The starting design is a 92-residue minibinder with two helices and four strands, modelled against a putative transposase from Pseudomonadota.

Target sequence: MKLTTVGADIAKNVIQLHFSDAETGEIVNKPVKRAGFLEHFSNRSPSLIGMEACGGSQHWARKLIAMGHQVKSMPGKFVKAFVMGNKNDAADARAIWMAAQQPGRSVAVRTEIQQAVLGLHRMREQLVKFRTMQTSSLRGLLTEYGEVMGKGRAALDKAVPSVLARLVDRLPKILIDTLRDQWNGLTDLDKPIAEIKRRLRAWLREDKSCRAIAAVPGVGPLTATAAVATMSDVKTFRSGREFAAWIGLVPRQTGTGGKVQLLGIKLRPILSQSEHTKNRRKREAFI

Starting binder sequence: DDDDEEEKLYLIAFAVLAEVMAYLAENGIDLSDFGADDDTPKEIKVNDNITFVYTGSEVYIVYKDEKQNIELEASAKTFKKLFKRFFFFFFN

Predicted structure:
Amino acid sequence: MKLTTVGADIAKNVIQLHFSDAETGEIVNKPVKRAGFLEHFSNRSPSLIGMEACGGSQHWARKLIAMGHQVKSMPGKFVKAFVMGNKNDAADARAIWMAAQQPGRSVAVRTEIQQAVLGLHRMREQLVKFRTMQTSSLRGLLTEYGEVMGKGRAALDKAVPSVLARLVDRLPKILIDTLRDQWNGLTDLDKPIAEIKRRLRAWLREDKSCRAIAAVPGVGPLTATAAVATMSDVKTFRSGREFAAWIGLVPRQTGTGGKVQLLGIKLRPILSQSEHTKNRRKREAFI
Amino acid sequence: DDDDEEEKLYLIAFAVLAEVMAYLAENGIDLSDFGADDDTPKEIKVNDNITFVYTGSEVYIVYKDEKQNIELEASAKTFKKLFKRFFFFFFN
């Protein structure tokens, strides 16, 4: 049975709904208060509720799914193609309603735990980016005084004590103190960055899918936790084919010796030492 | 038994690809920075198990552990598409 489709334009205080009444065919386009949004759906038959993927949409999507509805969360670009006439709340809700009925991309609805793990990754990434910017900024500033050093944190840490000692009699004390404070501030950033990784590692030990991915030698907890948290509502991936299908990889038959292709990537196990040596020599000759 | 071995290889390939993609992003390495004008191989040791090799036209990822010795091979064009797709999945 085809579900009734509802377009929901989620805003701060008001959510605009657009749907066609299944019995009368009458178009309903009406606002509901944010506080009454879930109540609107609580005594209705299961619906397909379309929404734009935006800040806060994951919360509503989870609530509506828990009530027995289906949710299709869609990229803003996809929805934008269906906007007709002047842009307003009624037109936006109608566009979402139209887009939800089309085949096309949907954004996975994440569990609260998945959302939290991705949030930790985003916070860690922001701190790492900020630390890199501060490292580069301090390094760049010191070149203005003729002090040149290698790139990166290790080179900076090696150079700064002697650089500041050479500059102490050339520059005002307030600048030297500020440079030292900025340099010491990098260590203050190291701590929360490392702590987030430690907490992600602790979560990994308790999650079966993360353990399976991290069991691959050379694959770390950041990769494993990010991969599991990004995947849709499949709670345990027990199949590499499920991973491949989820990211859109399609195995291809090739005319070559039983190789398996993943998105145009050939996977080739090296089964023996003599085969390994032979393949290595071919690759070296290729150079 | 064969299905189990094949599924393990798919899992390894996925995990290794994800680790390489994460490494390249964390270190600010863009494939446009590699040898557009020549096919001289460039090699990056990601860790003890994973080596990334890039020419202007081809990408190889060598994965080795106690049980497995695997090579993933793709054109640079295909790898760039996959790189963009992985970042959309994992960091957005």
């Amino acid at each position: 049975m085809k579900l009734t489709t509802v377009g929901a334009d989620i805003a701060k205080n008001v959510i605009q709904l657009h749907f066609s009444d299944a019995e009368t065919g009458e178009i309903v386009n009406k606002p509901v208060k944010r506080a009454g949004f879930l109540e609107h759906f609580s005594n209705r038959s299961p619906s397909l509720i379309g929404m734009e993927a935006c800040g806060g949409s994951q919360h509503w999507a989870r609530k509506l799914i828990a009530m027995g509805h289906q949710v299709k969360s869609m990229p803003g670009k996809f929805v934008k193609a269906f906007v007709m006439g002047n842009k307003n709340d009624a037109a936006d809700a109608r566009a979402i309603w139209m887009a939800a009925q089309q085949p096309g991309r949907s954004v996975a609805v994440r569990t609260e735990i998945q959302q939290a793990v991705l949030g930790l990754h985003r916070m860690r990434e922001q701190l790492v980016k900020f630390r890199t910017m501060q490292t580069s900024s301090l390094r760049g500033l010191l070149t203005e005084y003729g002090e040149v050093m290698g790139k990166g944190r290790a080179a900076l840490d090696k150079a700064v004590p002697s650089v500041l000692a050479r500059l102490v009699d050339r520059l005002p004390k307030i600048l030297i103190d500020t440079l030292r404070d900025q340099w010491n501030g990098l260590t203050d950033l190291d701590k929360p960055i490392a702590e987030i990784k430690r907490r992600l590692r602790a979560w990994l030990r308790e999650d079966k899918s993360c353990r399976a991915i991290a069991a691959v030698p050379g694959v770390g907890p950041l990769t494993a936790t990010a991969a599991v948290a990004t995947m849709s509502d499949v709670k345990t991936f027990r199949s590499g084919r499920e991973f491949a299908a989820w990211i859109g990889l399609v195995p291809r038959q090739t005319g070559t010796g039983g190789k398996v292709q993943l998105l145009g990537i050939k996977l080739r196990p090296i089964l023996s030492q003599s085969e390994h040596t032979k393949n290595r020599r071919k690759r070296e000759a290729f150079i | 038994d064969d299905d189990d071995e094949e599924e393990k290889l798919y899992l390894i390939a996925f995990a290794v690809l994800a680790e390489v993609m994460a490494y390249l992003a964390e270190n600010g390495i863009d494939l446009s920075d590699f040898g557009a004008d020549d096919d001289t191989p460039k090699e990056i040791k990601v860790n003890d198990n994973i080596t990334f090799v890039y020419t202007g036209s081809e990408v190889y990822i060598v994965y080795k552990d106690e049980k497995q010795n695997i090579e993933l091979e793709a054109s640079a064009k295909t790898f760039k598409k996959l790189f963009k797709r992985f970042f959309f999945f994992f960091f957005n």

Binder residues are numbered 1 to 92, and every higher number below belongs to the target. The binder's first helix lays Leu11, Phe14 and Ala15 on a hydrophobic surface that includes the target's Val216, Val219, Phe243 and Ile247. Around them, Glu6 and Glu7 form salt bridges with Arg241, Glu26 forms one with Arg124, and Glu19 hydrogen bonds to Thr223 and the Gly220 backbone. The binder's fourth strand pairs with the target strand at Lys266 and Arg268, while its second helix brings phenylalanines to Thr230, Trp246 and Ile247.

All structures and effects on binding here are computed, judged from predicted interfaces rather than measured.

## Mutant 1: Y10D and E73W

Together, Y10D and E73W are predicted to be harmless. Asp10 trades the tyrosine's contacts with the target's Gly240 and Leu262 for a salt bridge to Arg241. Trp73 keeps the backbone hydrogen bond to Lys266 and reaches Asn279 and Arg280 as the binder shifts. Gains and losses may cancel, and neither substitution is kept.

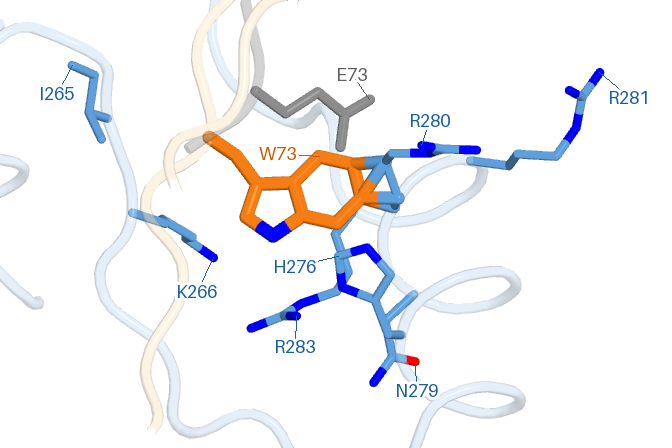
E73W near the target's Lys266, Asn279 and Arg280, with the old side chain gray, the new one orange and target residues blue. The close-ups each come from a single predicted structure, whose polar contacts are dashed; the text counts only contacts that most of the models share.

## Mutant 2: E73I and T78I

The mutant carrying E73I and T78I is predicted to bind more tightly. Ile73 preserves the backbone bond to the target's Lys266 and leans on Arg268, while Ile78 rests on Gly264 as threonine did. Isoleucine suits a strand and adds nonpolar surface, which may help, though the two effects cannot be separated. This becomes the working design.

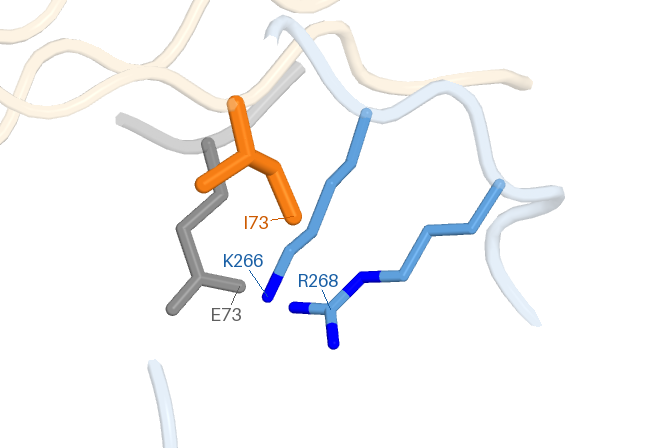
E73I beside the target's Lys266 and Arg268.

## Mutant 3: E19H, F89M and F91T

With E19H, F89M and F91T, predicted affinity is far lower. No reliable placement of the binder emerges, so only the old contacts offer clues. Glu19 accepted hydrogen bonds from the target's Gly220 and Thr223, Phe89 covered Thr230 and Trp246, and Phe91 touched Glu125. Any of these may have been needed, and all three residues are retained.

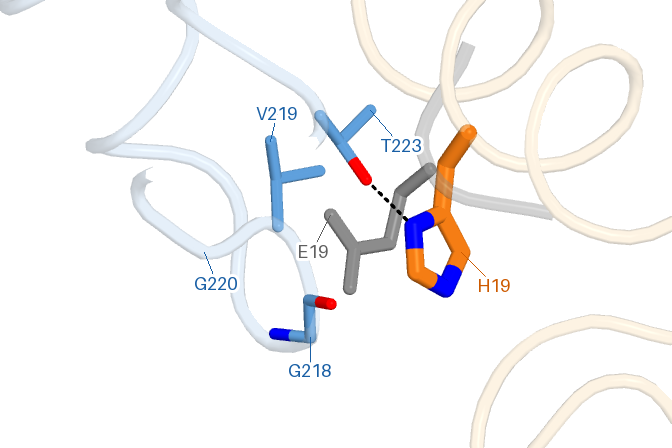
E19H with the target's Gly218, Val219, Gly220 and Thr223.

## Mutant 4: N69F, E71H and L72F

Combining N69F, E71H and L72F gives a poorer predicted binder. Asn69 paired with the target's Ile270 backbone, Glu71 formed salt bridges with Arg268 and Arg283, and Leu72 lay against Leu267. In the shifted complex, neither phenylalanine finds a stable contact and His71 only grazes Val260. Lost charge pairing and added bulk are both plausible causes. The mutant is dropped.

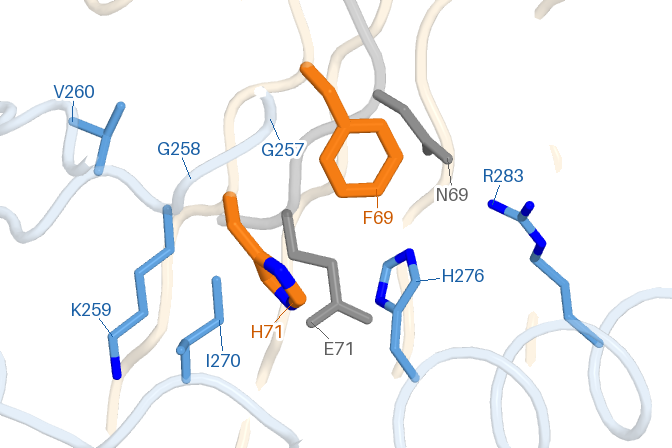
E71H and N69F near the target's Val260, Ile270 and Arg283.

## Mutant 5: L9Q, E19Q and F89Y

L9Q, E19Q and F89Y are expected to hurt badly, leaving no dependable model of the complex. Leu9 had only brushed the target's Leu267. Gln19 removes a charge well suited to accepting hydrogen bonds, and Tyr89 adds a hydroxyl to the ring that met Trp246. Mutant 3 also altered positions 19 and 89, so suspicion falls on them without singling out either. The working design stands.

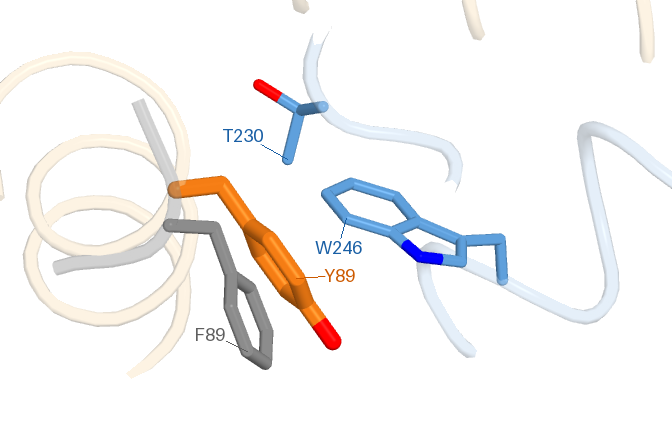
F89Y laid onto the earlier design's pose, beside the target's Thr230 and Trp246.

## Mutant 6: P41V

P41V leaves predicted affinity about the same. This loop position exchanges a contact with the target's Ile287 for one with Glu284, and the binder's Leu17 now meets Ile265. The loop appears peripheral, and proline stays.

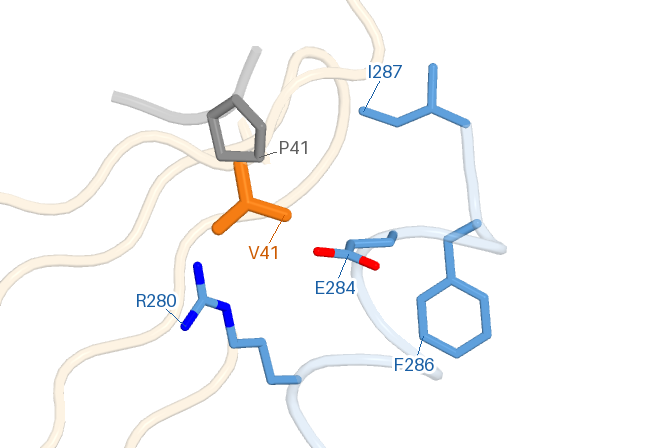
P41V near the target's Glu284 and Ile287.

## Mutant 7: Y63L and F90D

The pair Y63L and F90D is predicted to be harmful. Tyr63 spanned the target's Val216 and Pro217, whereas leucine reaches only Pro217. Phe90 sat against Ala226, but aspartate holds no lasting contact. The binder also moves, parting Leu11 from Phe243. Lost hydrophobic cover is a likely explanation, and both aromatics are retained.

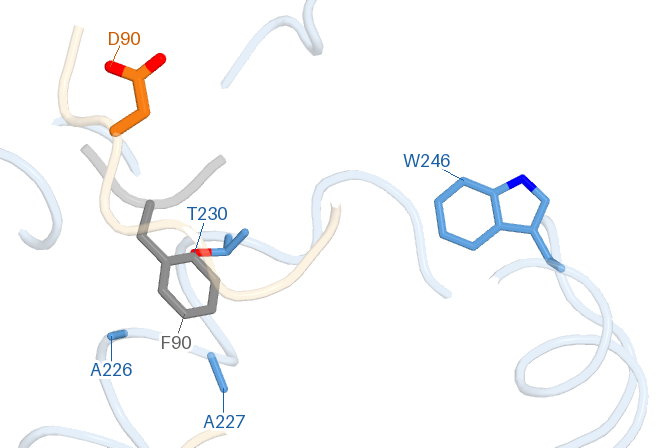
F90D beside the target's Ala226, Ala227, Thr230 and Trp246.

## Mutant 8: L17E and N69D

L17E with N69D is expected to neither help nor hurt. Glu17 lies against the target's Ile247 and Leu249, and Asp69 leaves Ile270 to hydrogen bond with Thr254. The binder shifts and loses its strand pairing with Lys266 and Arg268, while Ala15 gains Ile213 and Tyr63 bonds to the Pro217 backbone. Other contacts can apparently make up for that pairing. Neither substitution is adopted.

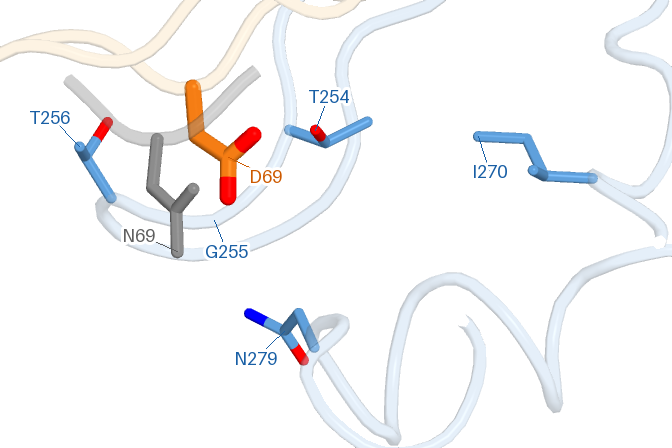
N69D with the target's Thr254 and Ile270.

## Mutant 9: A22F

A22F makes a better predicted binder. Alanine scarcely reached the target's Thr223, whereas the phenylalanine ring nestles among His121, Leu222, Thr223 and Ala226. The binder resettles, bringing Ala18 onto Thr223 and drawing Leu11 off Phe243. This lone substitution earns the credit, probably because it fills space that a methyl group left empty. It joins the working design.

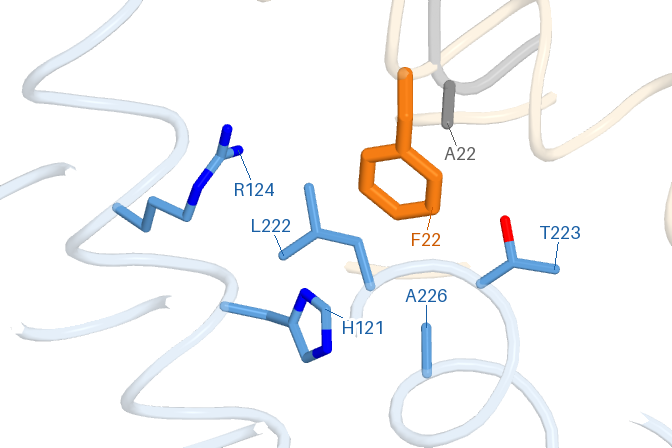
A22F among the target's His121, Leu222, Thr223 and Ala226.

## Mutant 10: E6Q

The substitution E6Q is predicted to be harmless. Neutral glutamine gives up the salt bridge to the target's Arg241 and stays only in faint contact. That bridge seems dispensable, perhaps because Glu7 lies beside the same arginine. With nothing gained, Glu6 remains.

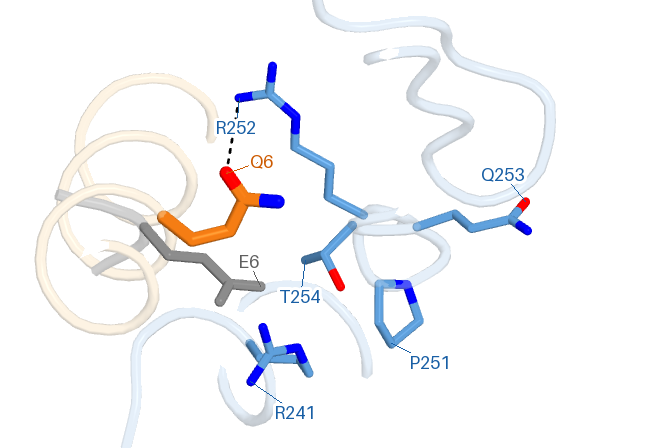
E6Q near the target's Arg241.

## Mutant 11: A74L and F87I

A mutant with A74L and F87I is predicted to bind more weakly. Leu74 meets the target's Ile265 just as alanine did, so its bulk finds no new partner. Ile87 loses the phenylalanine's contact with Glu125. Contacts along the first helix are both gained and lost, leaving the cause unclear. The pair is set aside.

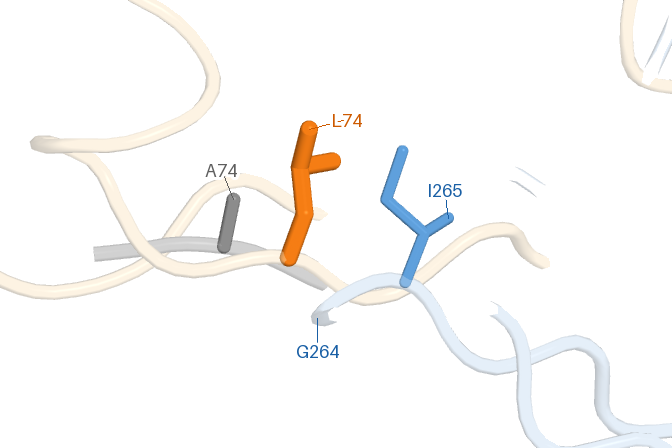
A74L beside the target's Gly264 and Ile265.

## Mutant 12: F14L, N69M and I73N

Predicted affinity hardly moves with F14L, N69M and I73N. Leu14 gives up the target's Ala227 but keeps Phe243 and Ile247 and adds Ala244, Leu249 and Leu262. Met69 and Asn73 preserve their backbone bonds, the former gaining His276 and the latter losing its side-chain contact with Arg268. Main-chain pairing needs no particular side chain, which may explain the tolerance. The working design is unchanged.

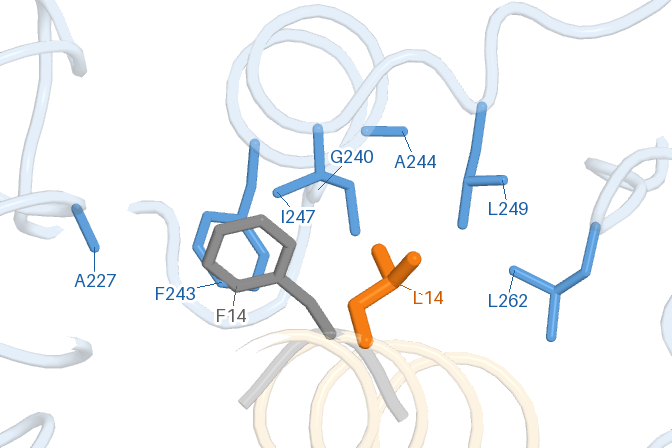
F14L near the target's Phe243, Ile247 and Leu249.

## Mutant 13: L11F

L11F is neither a better nor a poorer predicted binder. Leucine touched the target's Gly240, while the ring turns to Ile213 and Val216 and the binder's Leu9 loses Val260. Either hydrophobic residue seems to serve, and leucine is kept.

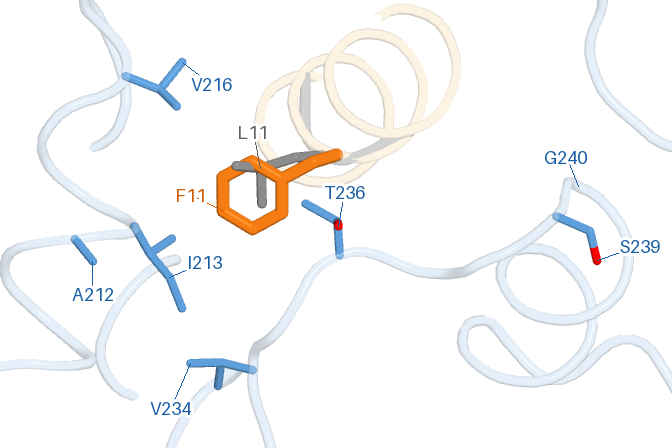
L11F near the target's Ile213, Val216 and Gly240.

## Mutant 14: A15L, E26D and N69S

Predicted affinity is higher with A15L, E26D and N69S. Where alanine touched only the target's Val219, Leu15 also reaches Ile213 and Thr223, and Leu11 regains Phe243. Asp26 preserves the links to Arg124 and Arg131, and Ser69 the pairing with Ile270. Fuller packing at position 15 is the likeliest cause, although it is not tested alone. All three are carried forward.

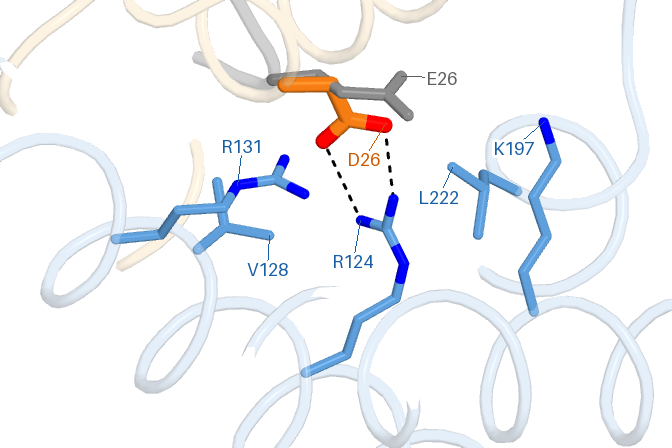
E26D near the target's Arg124 and Arg131.

## What the target wants

The best design combines A15L, A22F, E26D, N69S, E73I and T78I. It has a confidently modelled interface and is predicted to bind far more tightly than the start.

Final binder sequence: DDDDEEEKLYLIAFLVLAEVMFYLADNGIDLSDFGADDDTPKEIKVNDNITFVYTGSEVYIVYKDEKQSIELIASAKIFKKLFKRFFFFFFN

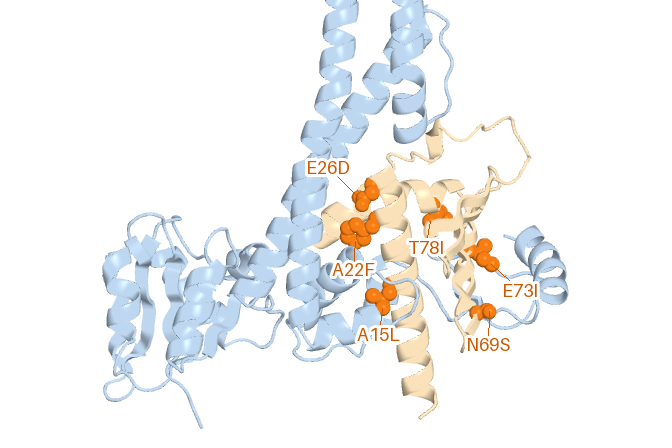
The final complex, with the target pale blue, the binder pale orange and side chains that differ from the start as orange spheres.

The predictions favor a first helix that fills the target's hydrophobic surface. The clearest evidence supports an aromatic at binder position 22, against His121, Leu222, Thr223 and Ala226. Leucine appears to suit position 15, and positions 11 and 14 accept leucine or phenylalanine. Alongside these, the favored design keeps Glu19 at the target's Gly220 and Thr223, with acids at position 7 for Arg241 and position 26 for Arg124. The charge at position 6 is optional.

The fourth strand tolerates varied side chains at 69 and 73, though Glu71 and Leu72 are best preserved. Tyr63 and the phenylalanines at 87 and 89 to 91 also look worth keeping, on evidence from combined substitutions only. The predictions argue against crowding the strand with aromatics, putting a charge at position 90 and, above all, replacing Glu19 and Phe89 together.